# Designing a minibinder against a nucleoside hydrolase

A phenylalanine sits on a helix of this nucleoside hydrolase, beside strands bearing leucines and valines, with polar and charged residues around the rim. Our 89-residue minibinder meets this site mainly through its third helix and third strand. Every structure and binding effect here is a computer prediction rather than a measurement.

Target: MTDYPERWSQVEVTFIDGSIETYQLKVGSSFGRHLAKQAGEDNVLTLLCGPKVHSFPLASVRSWTLSEIEGKPE

Starting binder: LKLIPTVKNDGTLTVIVDLDGKGKVTKDAQFSKKTAKRLAKALRKAQKKGDYNAIPKEFAKAVKKASAKEKLQARQLAAIILNVIEEAQ

Backbone model:
Amino acid sequence: MTDYPERWSQVEVTFIDGSIETYQLKVGSSFGRHLAKQAGEDNVLTLLCGPKVHSFPLASVRSWTLSEIEGKPE
Amino acid sequence: LKLIPTVKNDGTLTVIVDLDGKGKVTKDAQFSKKTAKRLAKALRKAQKKGDYNAIPKEFAKAVKKASAKEKLQARQLAAIILNVIEEAQ
Repeated sequence: MTDYPERWSQVEVTFIDGSIETYQLKVGSSFGRHLAKQAGEDNVLTLLCGPKVHSFPLASVRSWTLSEIEGKPE
Repeated sequence: LKLIPTVKNDGTLTVIVDLDGKGKVTKDAQFSKKTAKRLAKALRKAQKKGDYNAIPKEFAKAVKKASAKEKLQARQLAAIILNVIEEAQ
């Protein structure tokens, strides 16, 4: 039949030092609650970006947002 | 619903989430080959039991002796797989 469309989200991380980094995750927007729950439990914000994983101590993160984007990022 | 895990020689774990008539979703994550094999076994176990909510616990068992990075990565992957299932329902 047809493949289930791949969903992509962008996570923008603002760090305590004011720097901003952006990551793309192969997930839909409802994943945000899972990401928040795990970050709180682990005190580490973990972003699985395909073969790479990025881990930030939660204390170094001022804020982050997850928003779904249309299509696969470049 | 079917979970089809494959481990590549470089340790890439590829998980196909077959949503039956709704289509298939593929998720990839890089681990050591030993860890990837253990995670694949855990996914096959959850599939056999029909209990996908057990995936986080089975993943935790599979990475008990792995590096801290692999433990975090496995927890994230488990949550991603469950989220795919939740979104498809």

Each design makes substitutions in the template, the best binder so far, and is compared with it. Substituted residues always belong to the binder, and the residues they contact belong to the target.

## The helix end and the edge strand

Q: Binder Asn83 hydrogen-bonds to target Ser30 and lies against Phe31 and His34, while Glu87 bonds to Ser30 and forms a salt bridge with Arg7. Do N83I and E87S together make a better binder?

A: No, a far worse one by prediction. No reliable pose emerges. Isoleucine's side chain cannot hydrogen-bond and serine is short and uncharged, so the pair probably dismantles a polar anchor.

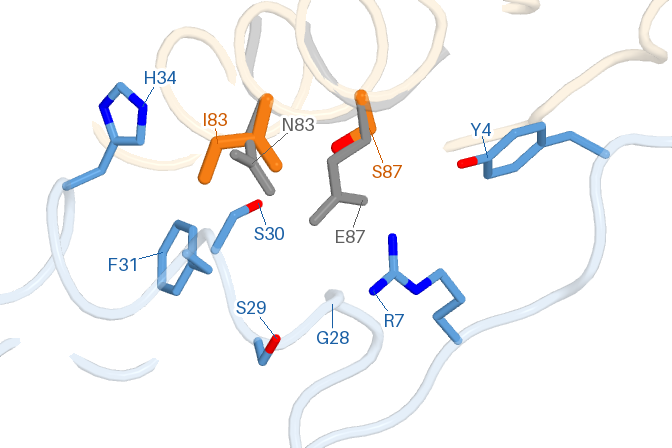
N83I and E87S near target Arg7, Ser30, Phe31 and His34, with old side chains gray, new ones orange and target residues blue. These views use one predicted model apiece and draw its polar contacts as dashes; some don't hold up in repeat predictions, and the text doesn't count them.

Q: Asp28, on the binder's third strand, only grazes target Gly50. Does D28E tend to improve or spoil binding?

A: It is predicted to improve it, and this design becomes the template. Glu28 brushes Leu48, Gly50 and Pro51, and binder Lys24 gains a backbone hydrogen bond with target Tyr4. Glutamate suits strands better than aspartate does, which may steady this edge.

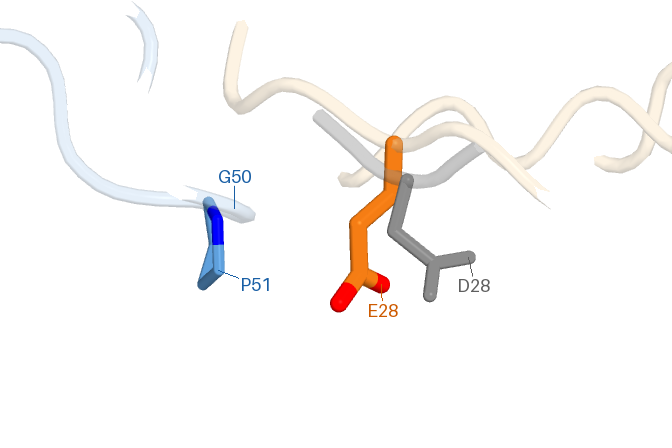
D28E beside target Gly50 and Pro51.

Q: Next door, binder Ala29 rests on target Leu48. Is the A29E variant likely to gain or lose affinity?

A: It is likely to lose affinity, so the template stays. Glu29 still meets Leu48, but despite small gains elsewhere, binder Thr26 and Gln76 lose hydrogen bonds to the backbone of target Lys26 and Leu48, respectively. A larger, charged residue probably sits awkwardly against that leucine.

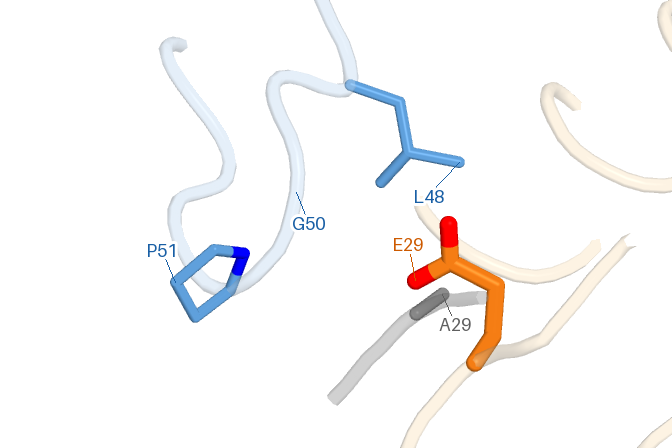
A29E with target Leu48, Gly50 and Pro51.

## The middle of the binding helix

Q: Binder Lys24 makes its backbone bond with target Tyr4. Gln76 nestles among Phe31, Thr46 and Leu48, hydrogen-bonding to the backbone of the latter two. What is the call on K24Y with Q76N: keep, cut or indifferent?

A: Cut; predicted binding worsens greatly. The model finds no convincing placement. Asparagine may be too short to reach the target backbone, though the tyrosine could also be responsible.

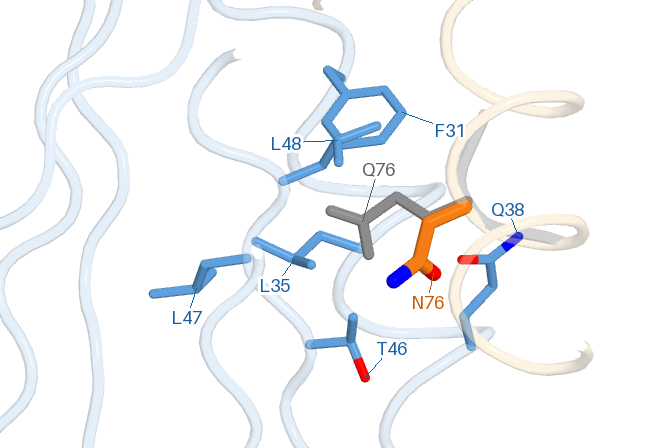
Q76N, laid onto the earlier design's pose, near target Phe31, Thr46 and Leu48.

Q: Binder Leu72 leans on target Asp42, and Glu86 hydrogen-bonds to His34. Is L72M with E86F a favourable change?

A: No, it is predicted to be strongly unfavourable. The pose becomes uncertain. Phenylalanine cannot replace glutamate's hydrogen bond at the rim, but we cannot separate that loss from the methionine's effect.

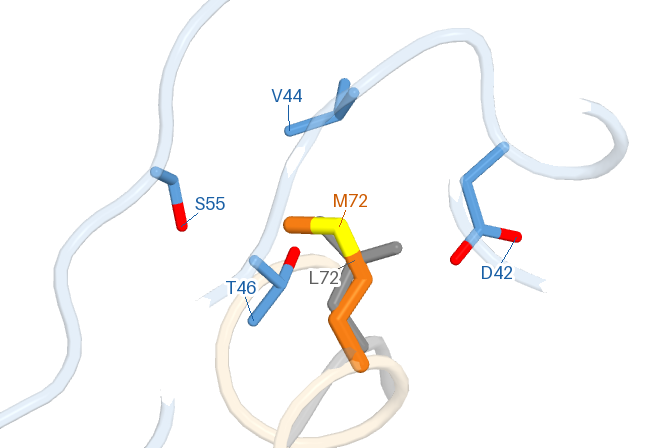
L72M near target Asp42, Val44 and Thr46.

Q: Return to binder Gln76, with its bonds to the backbone of target Thr46 and Leu48. Should we prioritize Q76Y?

A: No, deprioritize it; predicted binding falls. Tyr76 touches Phe31, Thr46, Leu47 and Leu48, but the backbone bonds disappear, as does binder Thr26's bond to target Lys26. Extra bulk apparently cannot replace an amide that both donates and accepts hydrogen bonds.

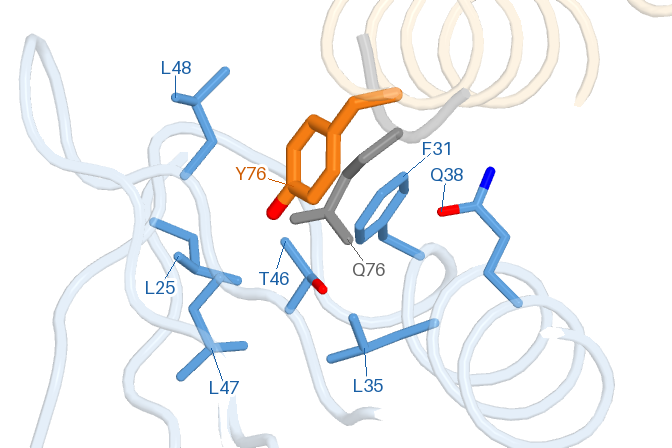
Q76Y among target Phe31, Thr46, Leu47 and Leu48.

Q: Beside that same glutamine, binder Leu77 also contacts target Leu48. Do Q76E and L77M make a better binder?

A: No, the prediction is a worse one. It has no dependable pose. Glutamate has glutamine's shape but cannot donate to a backbone carbonyl, and its charge would lie near greasy residues. That is a plausible cause, although L77M may contribute.

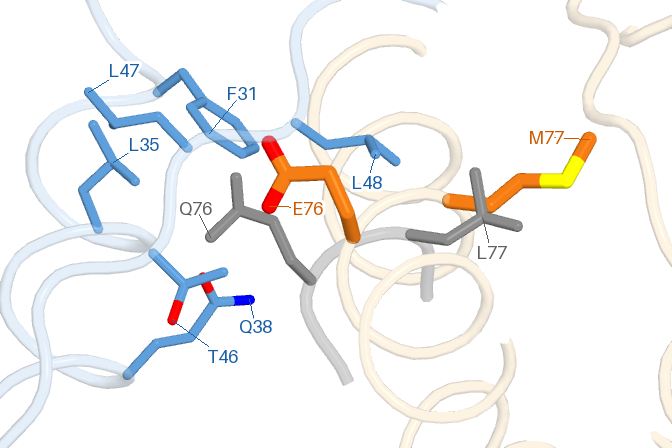
Q76E and L77M near target Phe31, Thr46 and Leu48.

## The hydrophobic patch and its rim

Q: Binder Ala68 has no lasting target contact, while Ile80 sits against target Val27, Phe31 and Leu48. Do A68R and I80M tend to improve or spoil binding?

A: They are predicted to improve it, and both enter the template. Met80 keeps isoleucine's partners and also reaches Leu25, while Arg68 hydrogen-bonds to the backbone of Asp42. Flexible, unbranched methionine seems to fill the patch more deeply, though either substitution could supply the gain.

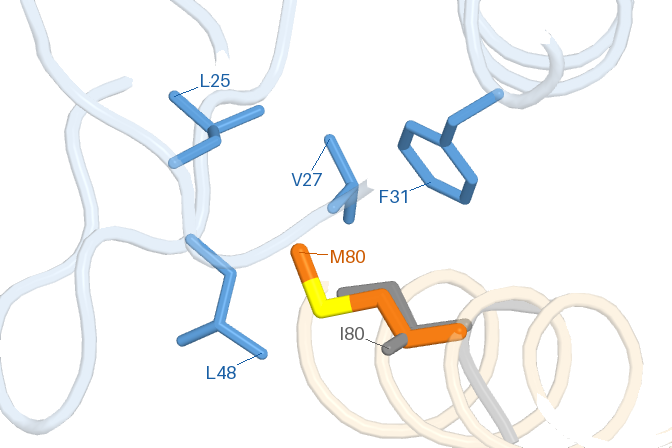
I80M among target Leu25, Val27, Phe31 and Leu48.

Q: Binder Asn83 still bonds to target Ser30 and touches Phe31 and His34. Is N83H likely to gain or lose affinity?

A: It is likely to lose affinity. His83 keeps the Ser30 bond but trades contact with His34 for Val27, and binder Glu87 loses its own bond to Ser30. The ring may crowd a polar network that compact asparagine fits.

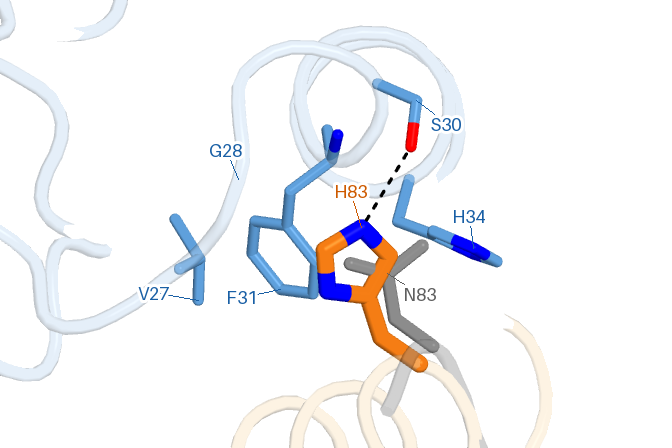
N83H near target Val27, Ser30, Phe31 and His34.

Q: Binder Gln73 lies against target Val53, and Leu82 makes no steady contact. Q73A with L82I: keep, cut or indifferent?

A: Keep; predicted binding improves greatly, giving a new template. Ala73 still touches Val53, Ile82 skims His34, and binder Gln30 regains contact with target Pro51. Small, helix-favouring alanine may let the surfaces settle together, but these modest changes do not explain so large a gain, and neither substitution is tested alone.

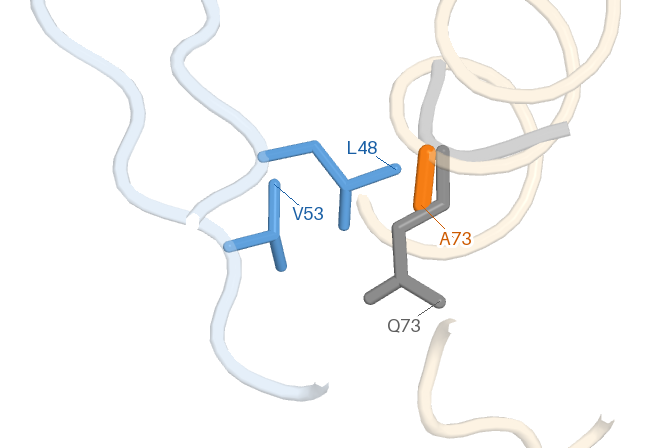
Q73A beside target Leu48 and Val53.

Q: Binder Glu86 now forms a salt bridge with target Arg33 and a hydrogen bond with His34. Is E86Q a favourable change?

A: No, it is computed to be unfavourable. Gln86 makes only glancing contact with either residue. Since the size hardly changes, the negative charge is probably what holds this position to the rim.

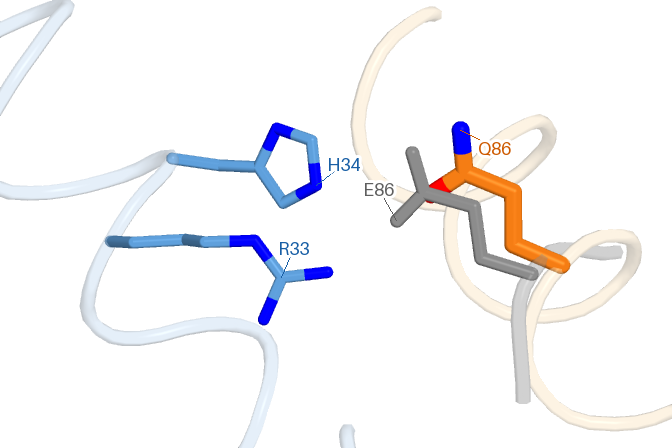
E86Q beside target Arg33 and His34.

Q: Binder Lys27 hydrogen-bonds to the backbone of target Lys26. Should we prioritize K27Y?

A: There is no particular reason to; predicted binding is about the same, and the template stays. Tyr27 keeps that bond and also lies against Lys26. Elsewhere, new contacts with target Tyr4 and Arg7 come with lost hydrogen bonds to Gln38 and His34, so gains and losses may cancel.

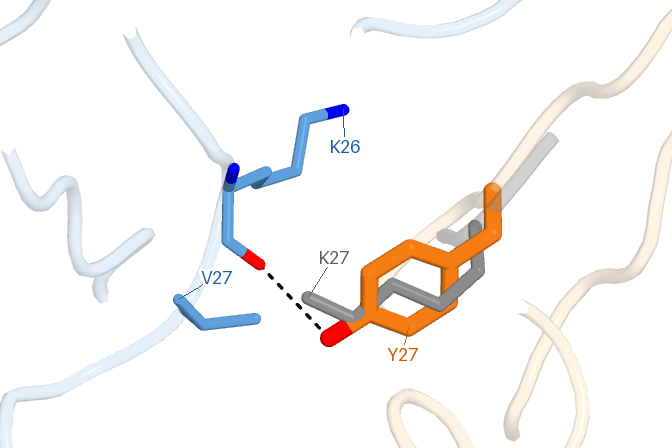
K27Y beside target Lys26 and Val27.

Q: Binder Glu28 rests against target Gly50 and Pro51, and Met80 fills the patch of Leu25, Val27, Phe31 and Leu48. Do E28K and M80R make a better binder?

A: No, a much worse one in the model. No trustworthy pose remains. Burying arginine's charge among hydrophobic residues is the likelier problem, but the charge reversal at position 28 may matter too.

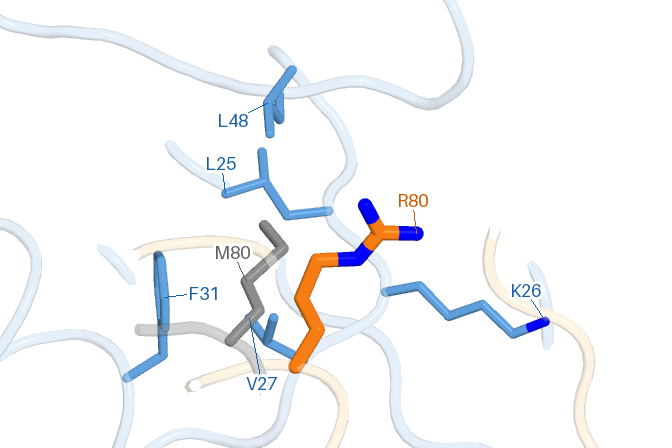
M80R near target Leu25, Val27, Phe31 and Leu48.

Q: Take binder Met80 alone, in that same patch. Does M80Y tend to improve or spoil binding?

A: It is predicted to spoil it badly. Tyr80 keeps Val27, Phe31 and Leu48 but misses Leu25. It hydrogen-bonds to the backbone of Leu48, while binder Gln76 loses its bond there. The rigid ring seems to disturb its neighbour without filling the space methionine reaches.

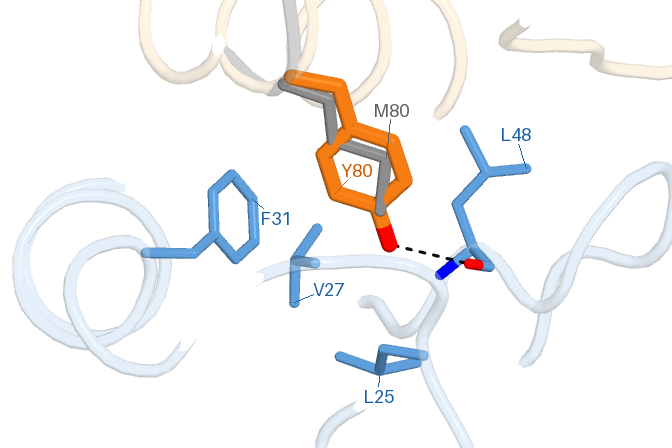
M80Y among target Leu25, Val27, Phe31 and Leu48.

## The binder's loop and the nearby core

Q: Gly21, in a binder loop, has no regular contact with the target. Is G21V likely to gain or lose affinity?

A: It is likely to lose a great deal. The binder adopts a different pose, with Val21 against target Ala36, Ala39, Gly40 and Leu58 and its backbone bonded to Trp64. Glycine may permit a turn that valine resists, so even a residue without contacts can matter.

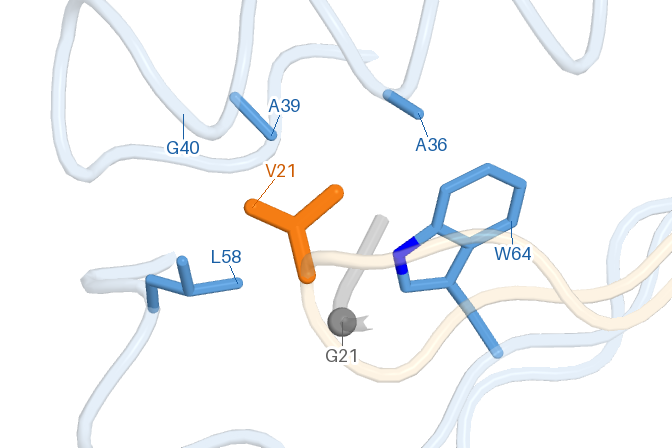
G21V, with the old binder laid onto the new pose, near target Ala36, Ala39, Gly40, Leu58 and Trp64.

Q: Thr12, on the binder's second strand, has no stable contact, and loop residue Lys24 now only brushes the target's N-terminal stretch. T12I with K24P: keep, cut or indifferent?

A: Keep; predicted binding improves, and this becomes the template. Ile12 settles against target Pro51, while Pro24 just grazes Glu6. The isoleucine adds hydrophobic contact and the proline may stiffen the loop, but their shares are unknown.

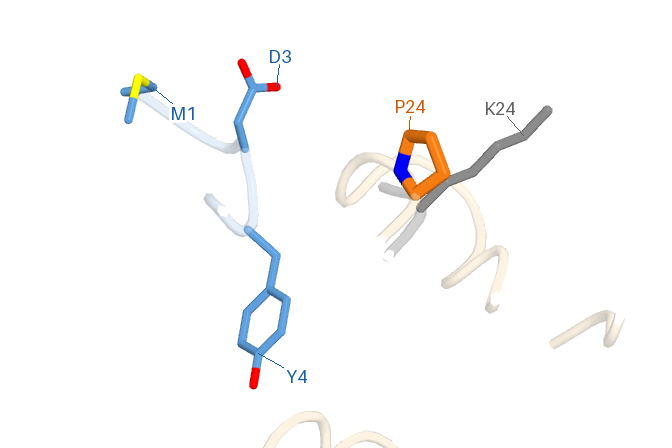
K24P near target Met1, Asp3 and Tyr4.

Q: In this template, binder Met80 still touches target Leu25, Val27, Phe31 and Leu48. Is M80Y a favourable change here?

A: No, it is again predicted to be strongly unfavourable. Tyr80 once more misses Leu25 and takes over Gln76's bond to the Leu48 backbone, and contacts with target Glu6 and Val53 also go. The repetition suggests a poor fit to the pocket itself.

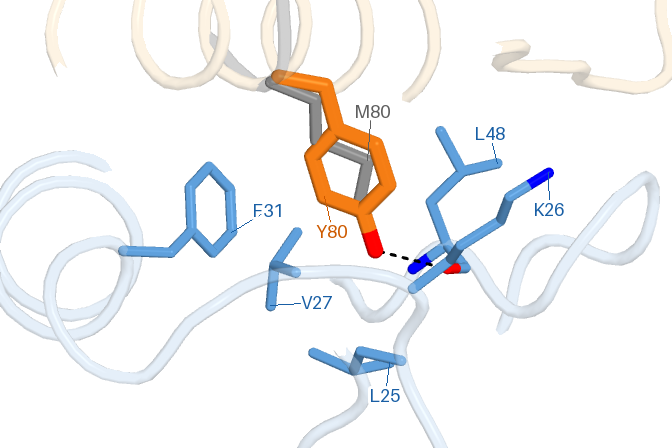
M80Y in the updated template, with target Leu25, Val27, Phe31 and Leu48.

Q: Binder Pro24 lightly touches target Glu6, and Met80 reaches across the patch to Leu25. Should we prioritize P24K with M80I, restoring both starting residues?

A: No, deprioritize them; predicted binding falls sharply. Lys24 contacts Met1 and makes a backbone bond with Tyr4, but Ile80 falls short of Leu25, and binder Val25 and Thr26 lose their hold on Glu6. This fits a role for methionine's reach, though losing the proline may count as well.

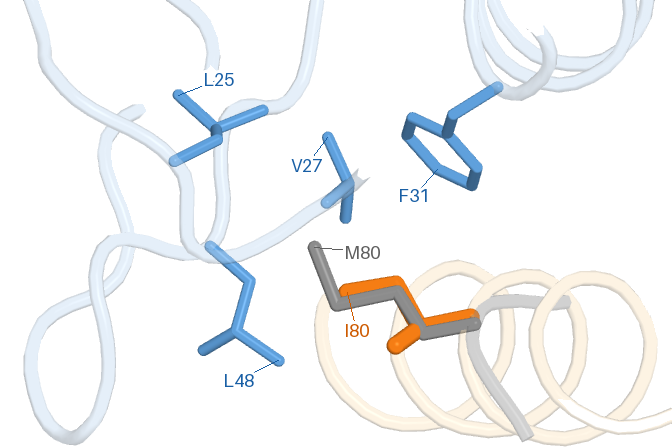
M80I among target Leu25, Val27, Phe31 and Leu48.

## What the target wants

The best design carries T12I, K24P, D28E, A68R, Q73A, I80M and L82I. It is predicted to bind far better than the start, with a confidently modelled interface.

Final binder: LKLIPTVKNDGILTVIVDLDGKGPVTKEAQFSKKTAKRLAKALRKAQKKGDYNAIPKEFAKAVKKASRKEKLAARQLAAMIINVIEEAQ

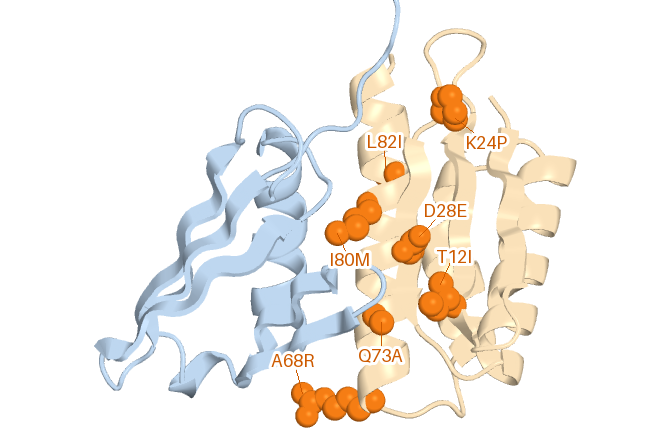
The whole final complex, with the target pale blue, the binder pale orange and side chains that differ from the start as orange spheres.

At the centre, the predictions favour a long, flexible hydrophobic residue at binder position 80, where methionine spans target Leu25, Val27, Phe31 and Leu48. Beside it they favour glutamine at 76, whose amide bonds to the backbone of Thr46 and Leu48. Small alanines suit 29 and, less certainly, 73, facing Leu48 and Val53.

At the rim they favour compact, polar Asn83 against target Ser30 and a negative charge at 86 for Arg33. The best design also retains the salt bridges from binder Glu87 to target Arg7 and from binder Arg75 to target Glu41 and Asp42. Binder Glu28 and Ile12 flank target Pro51, while position 27 tolerates lysine or tyrosine.

The predictions argue against rings at binder positions 76, 80 and 83, charge against the hydrophobic patch, neutralizing Glu86, and replacing loop Gly21 with valine. A new contact is seldom worth disturbing the hydrogen bonds that appear to hold the binder in place.